Client: The target is a DUF551 domain-containing protein from the Terrabacteria group.

Target sequence: MERAIDGELLELEIANIANKLAKSDAQKALMGRVMYCVEHMPTLPPPNEPLTWNELGNMVEKPVYIVELEDGESCWVLVHTVDDIKALFVSAFDQYDCGNRELYGQTWLAYRRPPEVSP

Starting minibinder: SKEEIEEELIALLIKLMALFNQIIKLGGGSSEAKEVIKKFTEVLKETQEFAKENEVSVEEVIRFLKAVTPPGQEEVLNIVIQIYKENQ

Computed backbone of the complex, before any changes:
Amino acid sequence: MERAIDGELLELEIANIANKLAKSDAQKALMGRVMYCVEHMPTLPPPNEPLTWNELGNMVEKPVYIVELEDGESCWVLVHTVDDIKALFVSAFDQYDCGNRELYGQTWLAYRRPPEVSP
Amino acid sequence: SKEEIEEELIALLIKLMALFNQIIKLGGGSSEAKEVIKKFTEVLKETQEFAKENEVSVEEVIRFLKAVTPPGQEEVLNIVIQIYKENQ
Repeated sequence: MERAIDGELLELEIANIANKLAKSDAQKALMGRVMYCVEHMPTLPPPNEPLTWNELGNMVEKPVYIVELEDGESCWVLVHTVDDIKALFVSAFDQYDCGNRELYGQTWLAYRRPPEVSP
Repeated sequence: SKEEIEEELIALLIKLMALFNQIIKLGGGSSEAKEVIKKFTEVLKETQEFAKENEVSVEEVIRFLKAVTPPGQEEVLNIVIQIYKENQ
């Protein structure tokens, strides 16, 4: 749950929440409720929508998750270069060397993390 | 943050796998592979130190290593896992 109770009661019921939060982005105990109410700005993870081309260009040297829309193949790659025509990637096994900008959004997409629902 | 830790770890693990595959392609005895082997060793050590500093367990590193490895590459993956575990 990306926005709801981030930091309200997390510390108090950790045992009850741990199983629900076994999905690794589990929330953990925060500081007391008083600090939360007074100054604390909840830090929510960014949405995992498809990256825009400009956002992809800002991901050089960072990992992205590529999904091929036609066959559902997907993997992590490292962004190497991005220009107005194409993106170049480093994959663990050289499987995604190049992504064409004209086909972006049509045959392939990049995400910051694997999407919850397969496209 | 946790996200920044995971990003850096995934990037290191992609590099680690890519370098090992380069060593395989070049052949471990070639002069070209010597520099790649050195780089692989450096990334391996950097990954282990990063995981230790950020309290990322060996099991979590292996989970991410599996996540960055495409299906059908299990033999290479298992070798890299063993190298990681034996050089702690």

Consultant: All the structures and binding effects discussed here are computed, not measured.

Client: What does p.Pro70Leu do in the binder?

Consultant: Predicted binding is essentially unchanged. The loop proline rests against target Phe93. Leucine keeps that contact and adds target Cys75, but binder Ile14 loses target Val90 and Ser91, perhaps offsetting the gain. The start remains the running best.

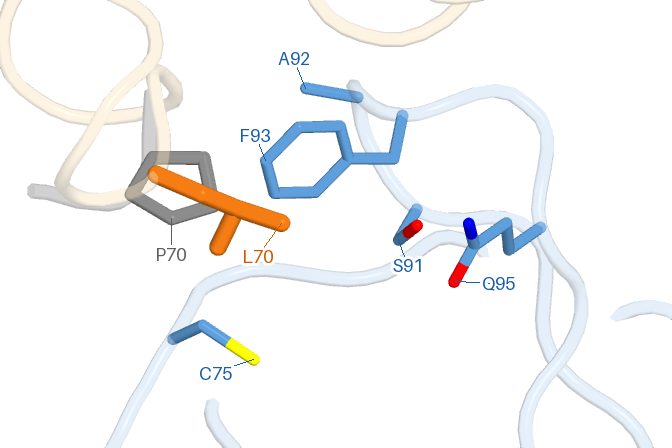
The p.Pro70Leu change, old side chain gray and new orange, with target residues including Cys75 and Phe93 in blue. Throughout, dashed lines are the polar contacts of just the one model drawn; only those that persist from model to model count as bonds in the text.

Client: What about p.Lys2Ser/p.Ala11Leu?

Consultant: The calculation disfavors it. Both positions lie in the binder's first helix, where Lys2 has no stable target contact and Ala11 just grazes target Glu61, Pro63 and Leu78. This design cannot be placed reliably on the target. Leucine may crowd the site, but the pair doesn't separate the two changes.

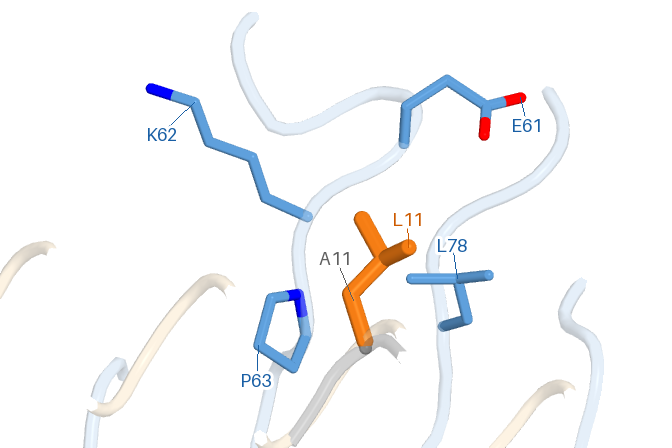
The p.Ala11Leu change, overlaid on the earlier pose, with target Glu61, Pro63 and Leu78.

Client: And p.Ile10Asn?

Consultant: Predicted binding is greatly reduced. Binder Ile10, in the first helix, nestles against target Pro63 and Trp76, and with asparagine no dependable arrangement emerges. Those rings probably need a hydrocarbon neighbor, whereas a polar amide is costly to bury.

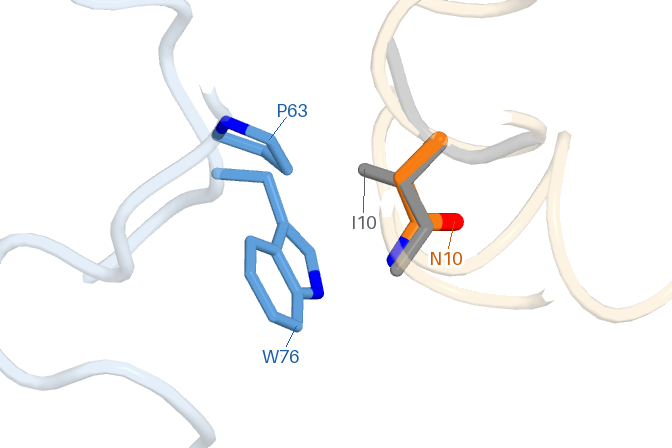
The p.Ile10Asn change, overlaid on the earlier pose, with target Pro63 and Trp76.

Client: How does p.Ala11Lys/p.Lys15Glu fare?

Consultant: It is predicted to impair binding, and the complex becomes uncertain. Binder Lys15 lies against target Leu78, one helical turn from Ala11. Lysine may be too long for position 11, or the new glutamate may repel target Glu61.

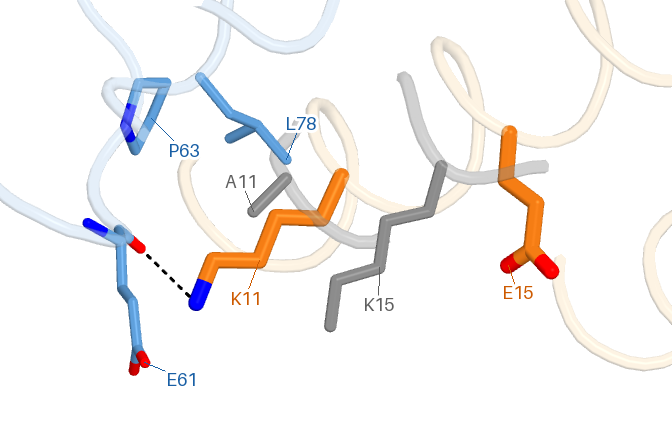
The p.Ala11Lys/p.Lys15Glu changes with target Glu61, Pro63 and Leu78.

Client: What happens with p.Ala11Leu alone?

Consultant: Predicted binding is reduced, so leucine is unfavorable even with binder Lys2 intact. There is no trustworthy structure to inspect, but alanine's light contact with target Glu61, Pro63 and Leu78 apparently doesn't mean there is room for more.

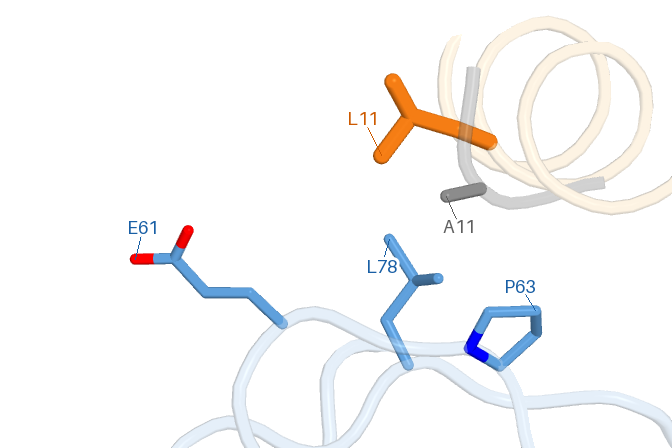
The p.Ala11Leu change with target Glu61, Pro63 and Leu78.

Client: How about p.Gln22Lys/p.Gln73Leu?

Consultant: This design is favored by the calculation and becomes the running best, carrying both changes forward. Binder position 22, in the first helix, has no persistent target contact before or after. In the loop, Leu73 meets target Phe93 as glutamine does, and its nonpolar side chain may suit the aromatic ring better. However, the binder also shifts, and neither change can take sole credit.

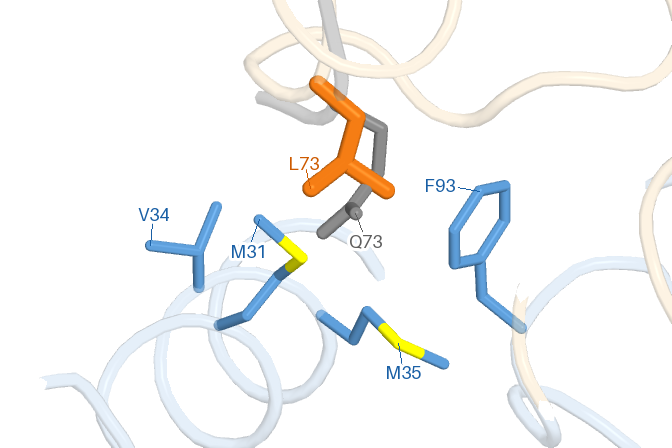
The p.Gln73Leu change, with the old binder overlaid on the new pose, and target Met31, Val34, Met35 and Phe93.

Client: What comes of p.Glu6Tyr/p.Ala18Trp?

Consultant: It is predicted to impair binding severely. Neither residue at binder position 6 engages the target steadily. Further along the first helix, Ala18 skims target Val90, Ser91 and Ala92, while tryptophan presses on Val90 and Asp94. Binder Glu3 also gains a salt bridge to target Arg113. These contacts don't explain the loss, though tryptophan's bulk may be hard to accommodate.

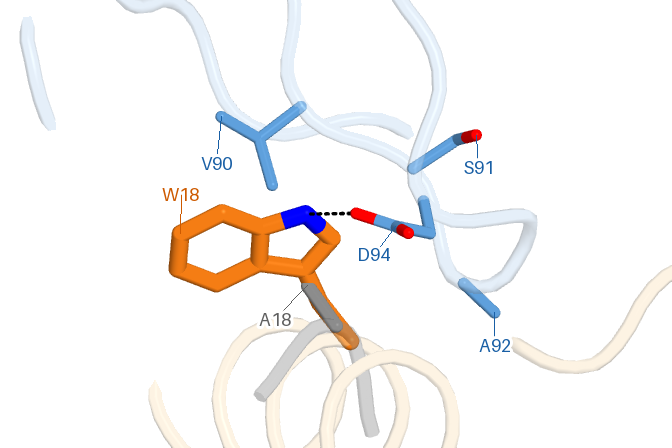
The p.Ala18Trp change with target Val90, Ser91, Ala92 and Asp94.

Client: And p.Glu3Tyr?

Consultant: Predicted binding is greatly improved, and Tyr3 joins the running best. Near the start of the binder's first helix, glutamate only brushes target Arg113. Tyrosine instead lies against Pro45 and Pro46 in a target loop, and the binder repositions. Aromatic rings stack well on prolines, so this plausibly anchors the end of the helix.

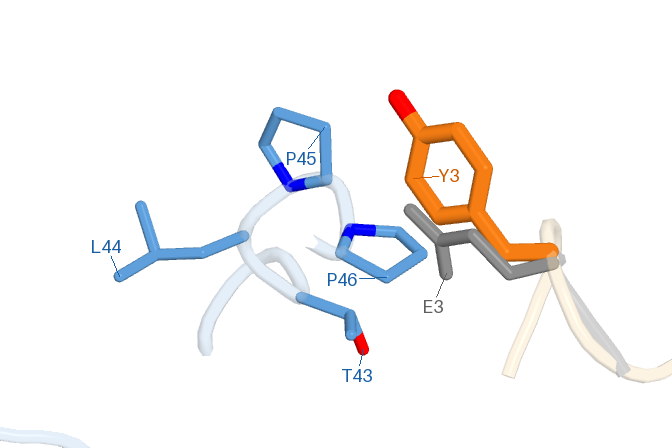
The p.Glu3Tyr change, with the old binder overlaid on the new pose, and target Leu44, Pro45 and Pro46.

Client: What does p.Ile14Pro do?

Consultant: The calculation strongly disfavors it and finds no reliable placement. Binder Ile14 sits against the target's strand residues Trp76 and Val77. Proline offers less hydrophobic reach and lacks the backbone hydrogen a helix needs, so it probably disturbs both packing and shape.

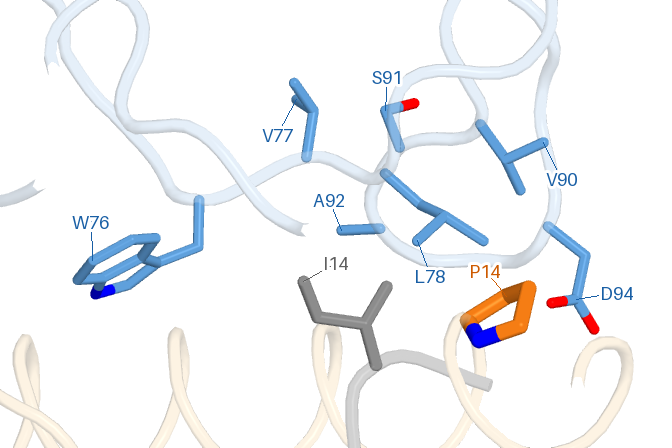
The p.Ile14Pro change with target residues including Trp76, Val77 and Leu78.

Client: What about p.Ala11Glu/p.Lys22Glu?

Consultant: Predicted binding is sharply reduced, with no convincing bound structure. In the running best, binder Ala11 now contacts target Pro63, and binder Lys22 reaches target Asp94. The glutamates would bring negative charge near target Glu61 and Asp94, so repulsion is plausible, as is crowding at position 11.

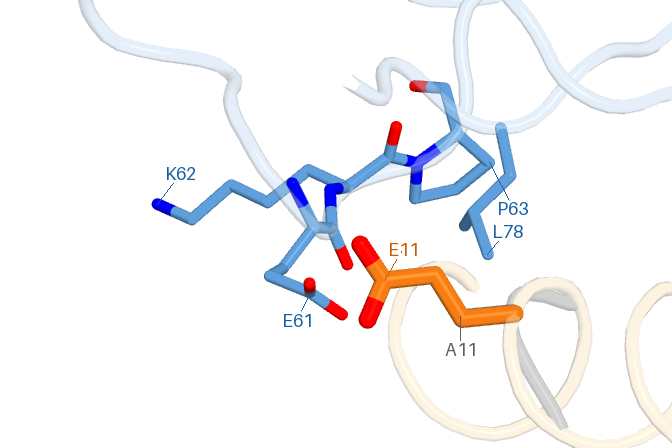
The p.Ala11Glu change, overlaid on the earlier pose, with target Glu61, Pro63 and Leu78.

Client: How does p.Lys15Arg/p.Asn21Thr fare?

Consultant: It is predicted to improve binding, and both first-helix changes enter the running best. Arg15 keeps lysine's contact with target Leu78 and adds a hydrogen bond to the backbone of target Glu61. Thr21 preserves asparagine's hydrogen bond to the backbone of target Ala92 while also touching Phe93 and Asp94. Binder Ile14 picks up target Ser91 too. Arginine's reach and threonine's methyl group may both help, but their shares are unknown.

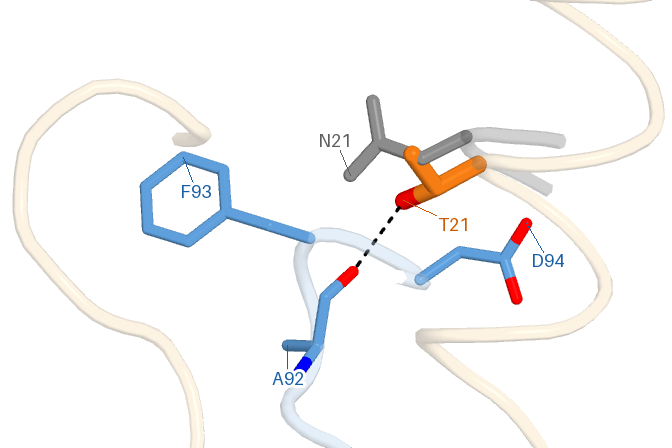
The p.Asn21Thr change with target Ala92, Phe93 and Asp94.

Client: And p.Tyr3Ile/p.Met17Asp?

Consultant: This design is heavily disfavored by the calculation, and its position on the target is unresolved. Binder Tyr3 covers target Leu44, Pro45 and Pro46, while Met17, in the same helix, meets target Ala92. Losing the aromatic ring, putting a charge into a nonpolar contact, or both could be responsible.

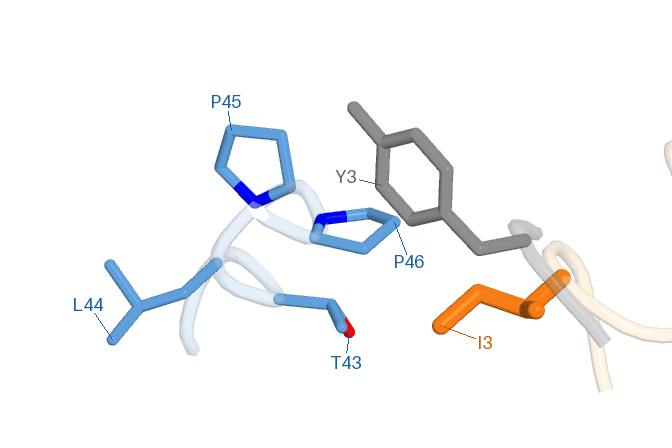
The p.Tyr3Ile change with target Thr43, Leu44, Pro45 and Pro46.

Client: What happens with p.Ala18Pro/p.Leu73Val?

Consultant: Predicted binding is much reduced. Binder position 18 trades target Asp94 for Ala92, and the shorter Val73 keeps target Phe93 but loses Ala92. Binder Arg15 and Thr21 lose their hydrogen bonds to the target backbone, and binder Ala11 leaves target Pro63. Such widespread losses suggest that proline distorts the helix, although valine may contribute.

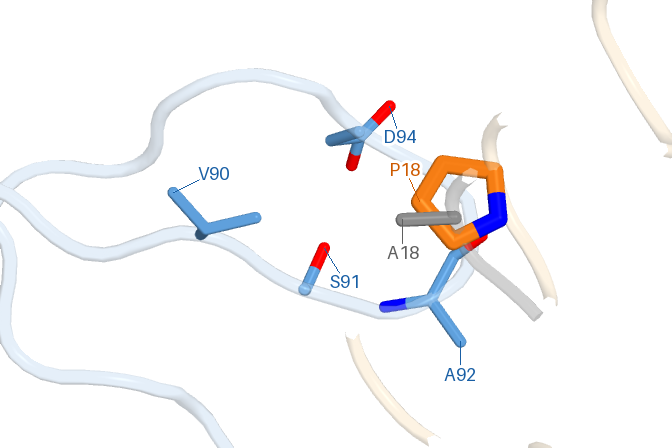
The p.Ala18Pro change with target Val90, Ser91, Ala92 and Asp94.

Client: How about p.Lys2Gly/p.Arg15Lys?

Consultant: The pair is predicted to impair binding greatly. Lys15 still touches target Leu78 but lacks arginine's hydrogen bond to the Glu61 backbone. Gly2 gives up a faint contact with target Thr43 and may loosen the start of the helix. This fits a useful role for binder Arg15 without isolating it.

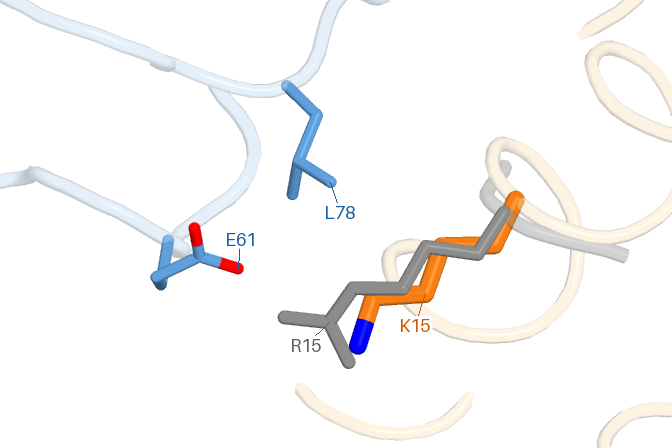
The p.Arg15Lys change with target Glu61 and Leu78.

Client: What comes of p.Ala18Arg/p.Val68Leu?

Consultant: The calculation strongly disfavors it. Where Ala18 simply touches target Asp94, arginine forms a salt bridge with it, contacts Val90 and hydrogen-bonds to the Ser91 backbone. Position 68, in the binder's third helix, meets target Trp76 either way. Binder Met17 and Thr69 gain target Phe93 as Thr21 loses it. Binder Arg15 swaps its backbone hydrogen bond with target Glu61 for a salt bridge, and binder Ala11 loses target Pro63. These mixed contacts give no clear explanation, though the larger side chains may unsettle the fit.

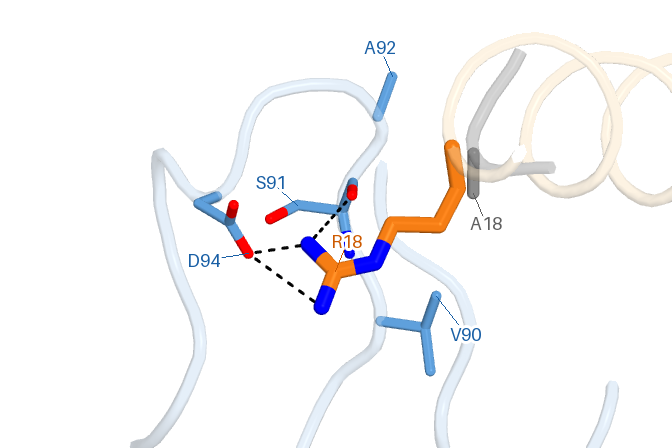
The p.Ala18Arg change with target Val90, Ser91, Ala92 and Asp94.

Client: And p.Ile10Glu/p.Met17Tyr?

Consultant: Predicted binding is greatly reduced, and no credible complex emerges. Glutamate would put a charge where binder Ile10 meets target Pro63 and Trp76, echoing the polar asparagine there. Tyrosine may also fit against target Ala92 less easily than flexible methionine.

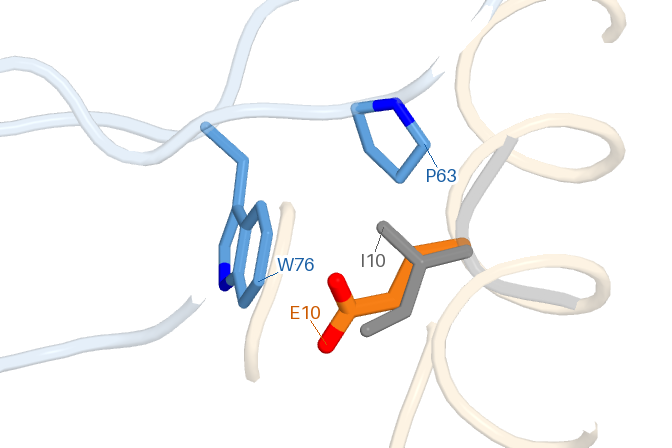
The p.Ile10Glu change, overlaid on the earlier pose, with target Pro63 and Trp76.

Client: Which design is best overall?

Consultant: It is p.Glu3Tyr/p.Lys15Arg/p.Asn21Thr/p.Gln22Lys/p.Gln73Leu. Its predicted binding is greatly improved over the start, and its interface is modelled with confidence.

Final sequence: SKYEIEEELIALLIRLMALFTKIIKLGGGSSEAKEVIKKFTEVLKETQEFAKENEVSVEEVIRFLKAVTPPGLEEVLNIVIQIYKENQ

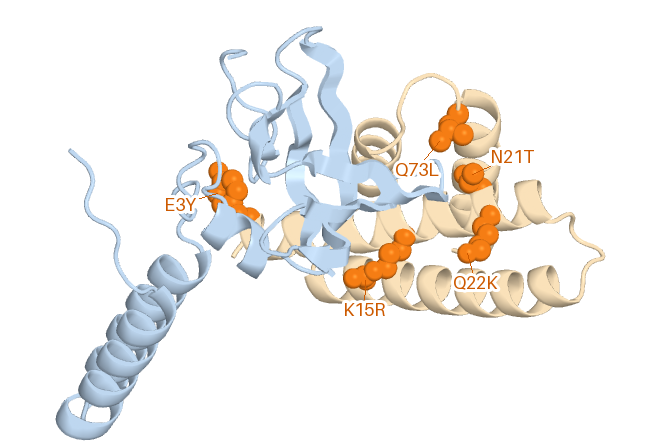
The whole final complex, target pale blue and binder pale orange, with side chains that differ from the start as orange spheres.

Client: What does this target want from a binder?

Consultant: The predictions favor a helix laying hydrophobic side chains across the target's strands and adjoining loop: binder Ile10 on target Pro63 and Trp76, Ile14 on Trp76, Val77 and Leu78, and Met17 on Ala92. An aromatic residue at binder position 3, tyrosine against target Pro45 and Pro46, gives the clearest single gain.

They also favor hydrogen-bond donors around that core, with binder Arg15 reaching the backbone of target Glu61 and Thr21 that of Ala92. Binder Lys22 and Lys25 lie against target Asp94, the latter in a salt bridge. Nonpolar support comes from binder Val68 on target Trp76, and from binder Pro70 and Leu73 on target Ala92 and Phe93. The evidence for Arg15, Thr21, Lys22 and Leu73 comes from paired changes, and that for Lys25 from contacts alone.

The calculation prefers binder positions 11 and 18 small, although only position 11 is changed on its own. It disfavors polar residues at position 10, prolines within the first helix, and designs that place acidic residues near target Glu61 or Asp94. Extra contacts alone do not ensure better predicted binding.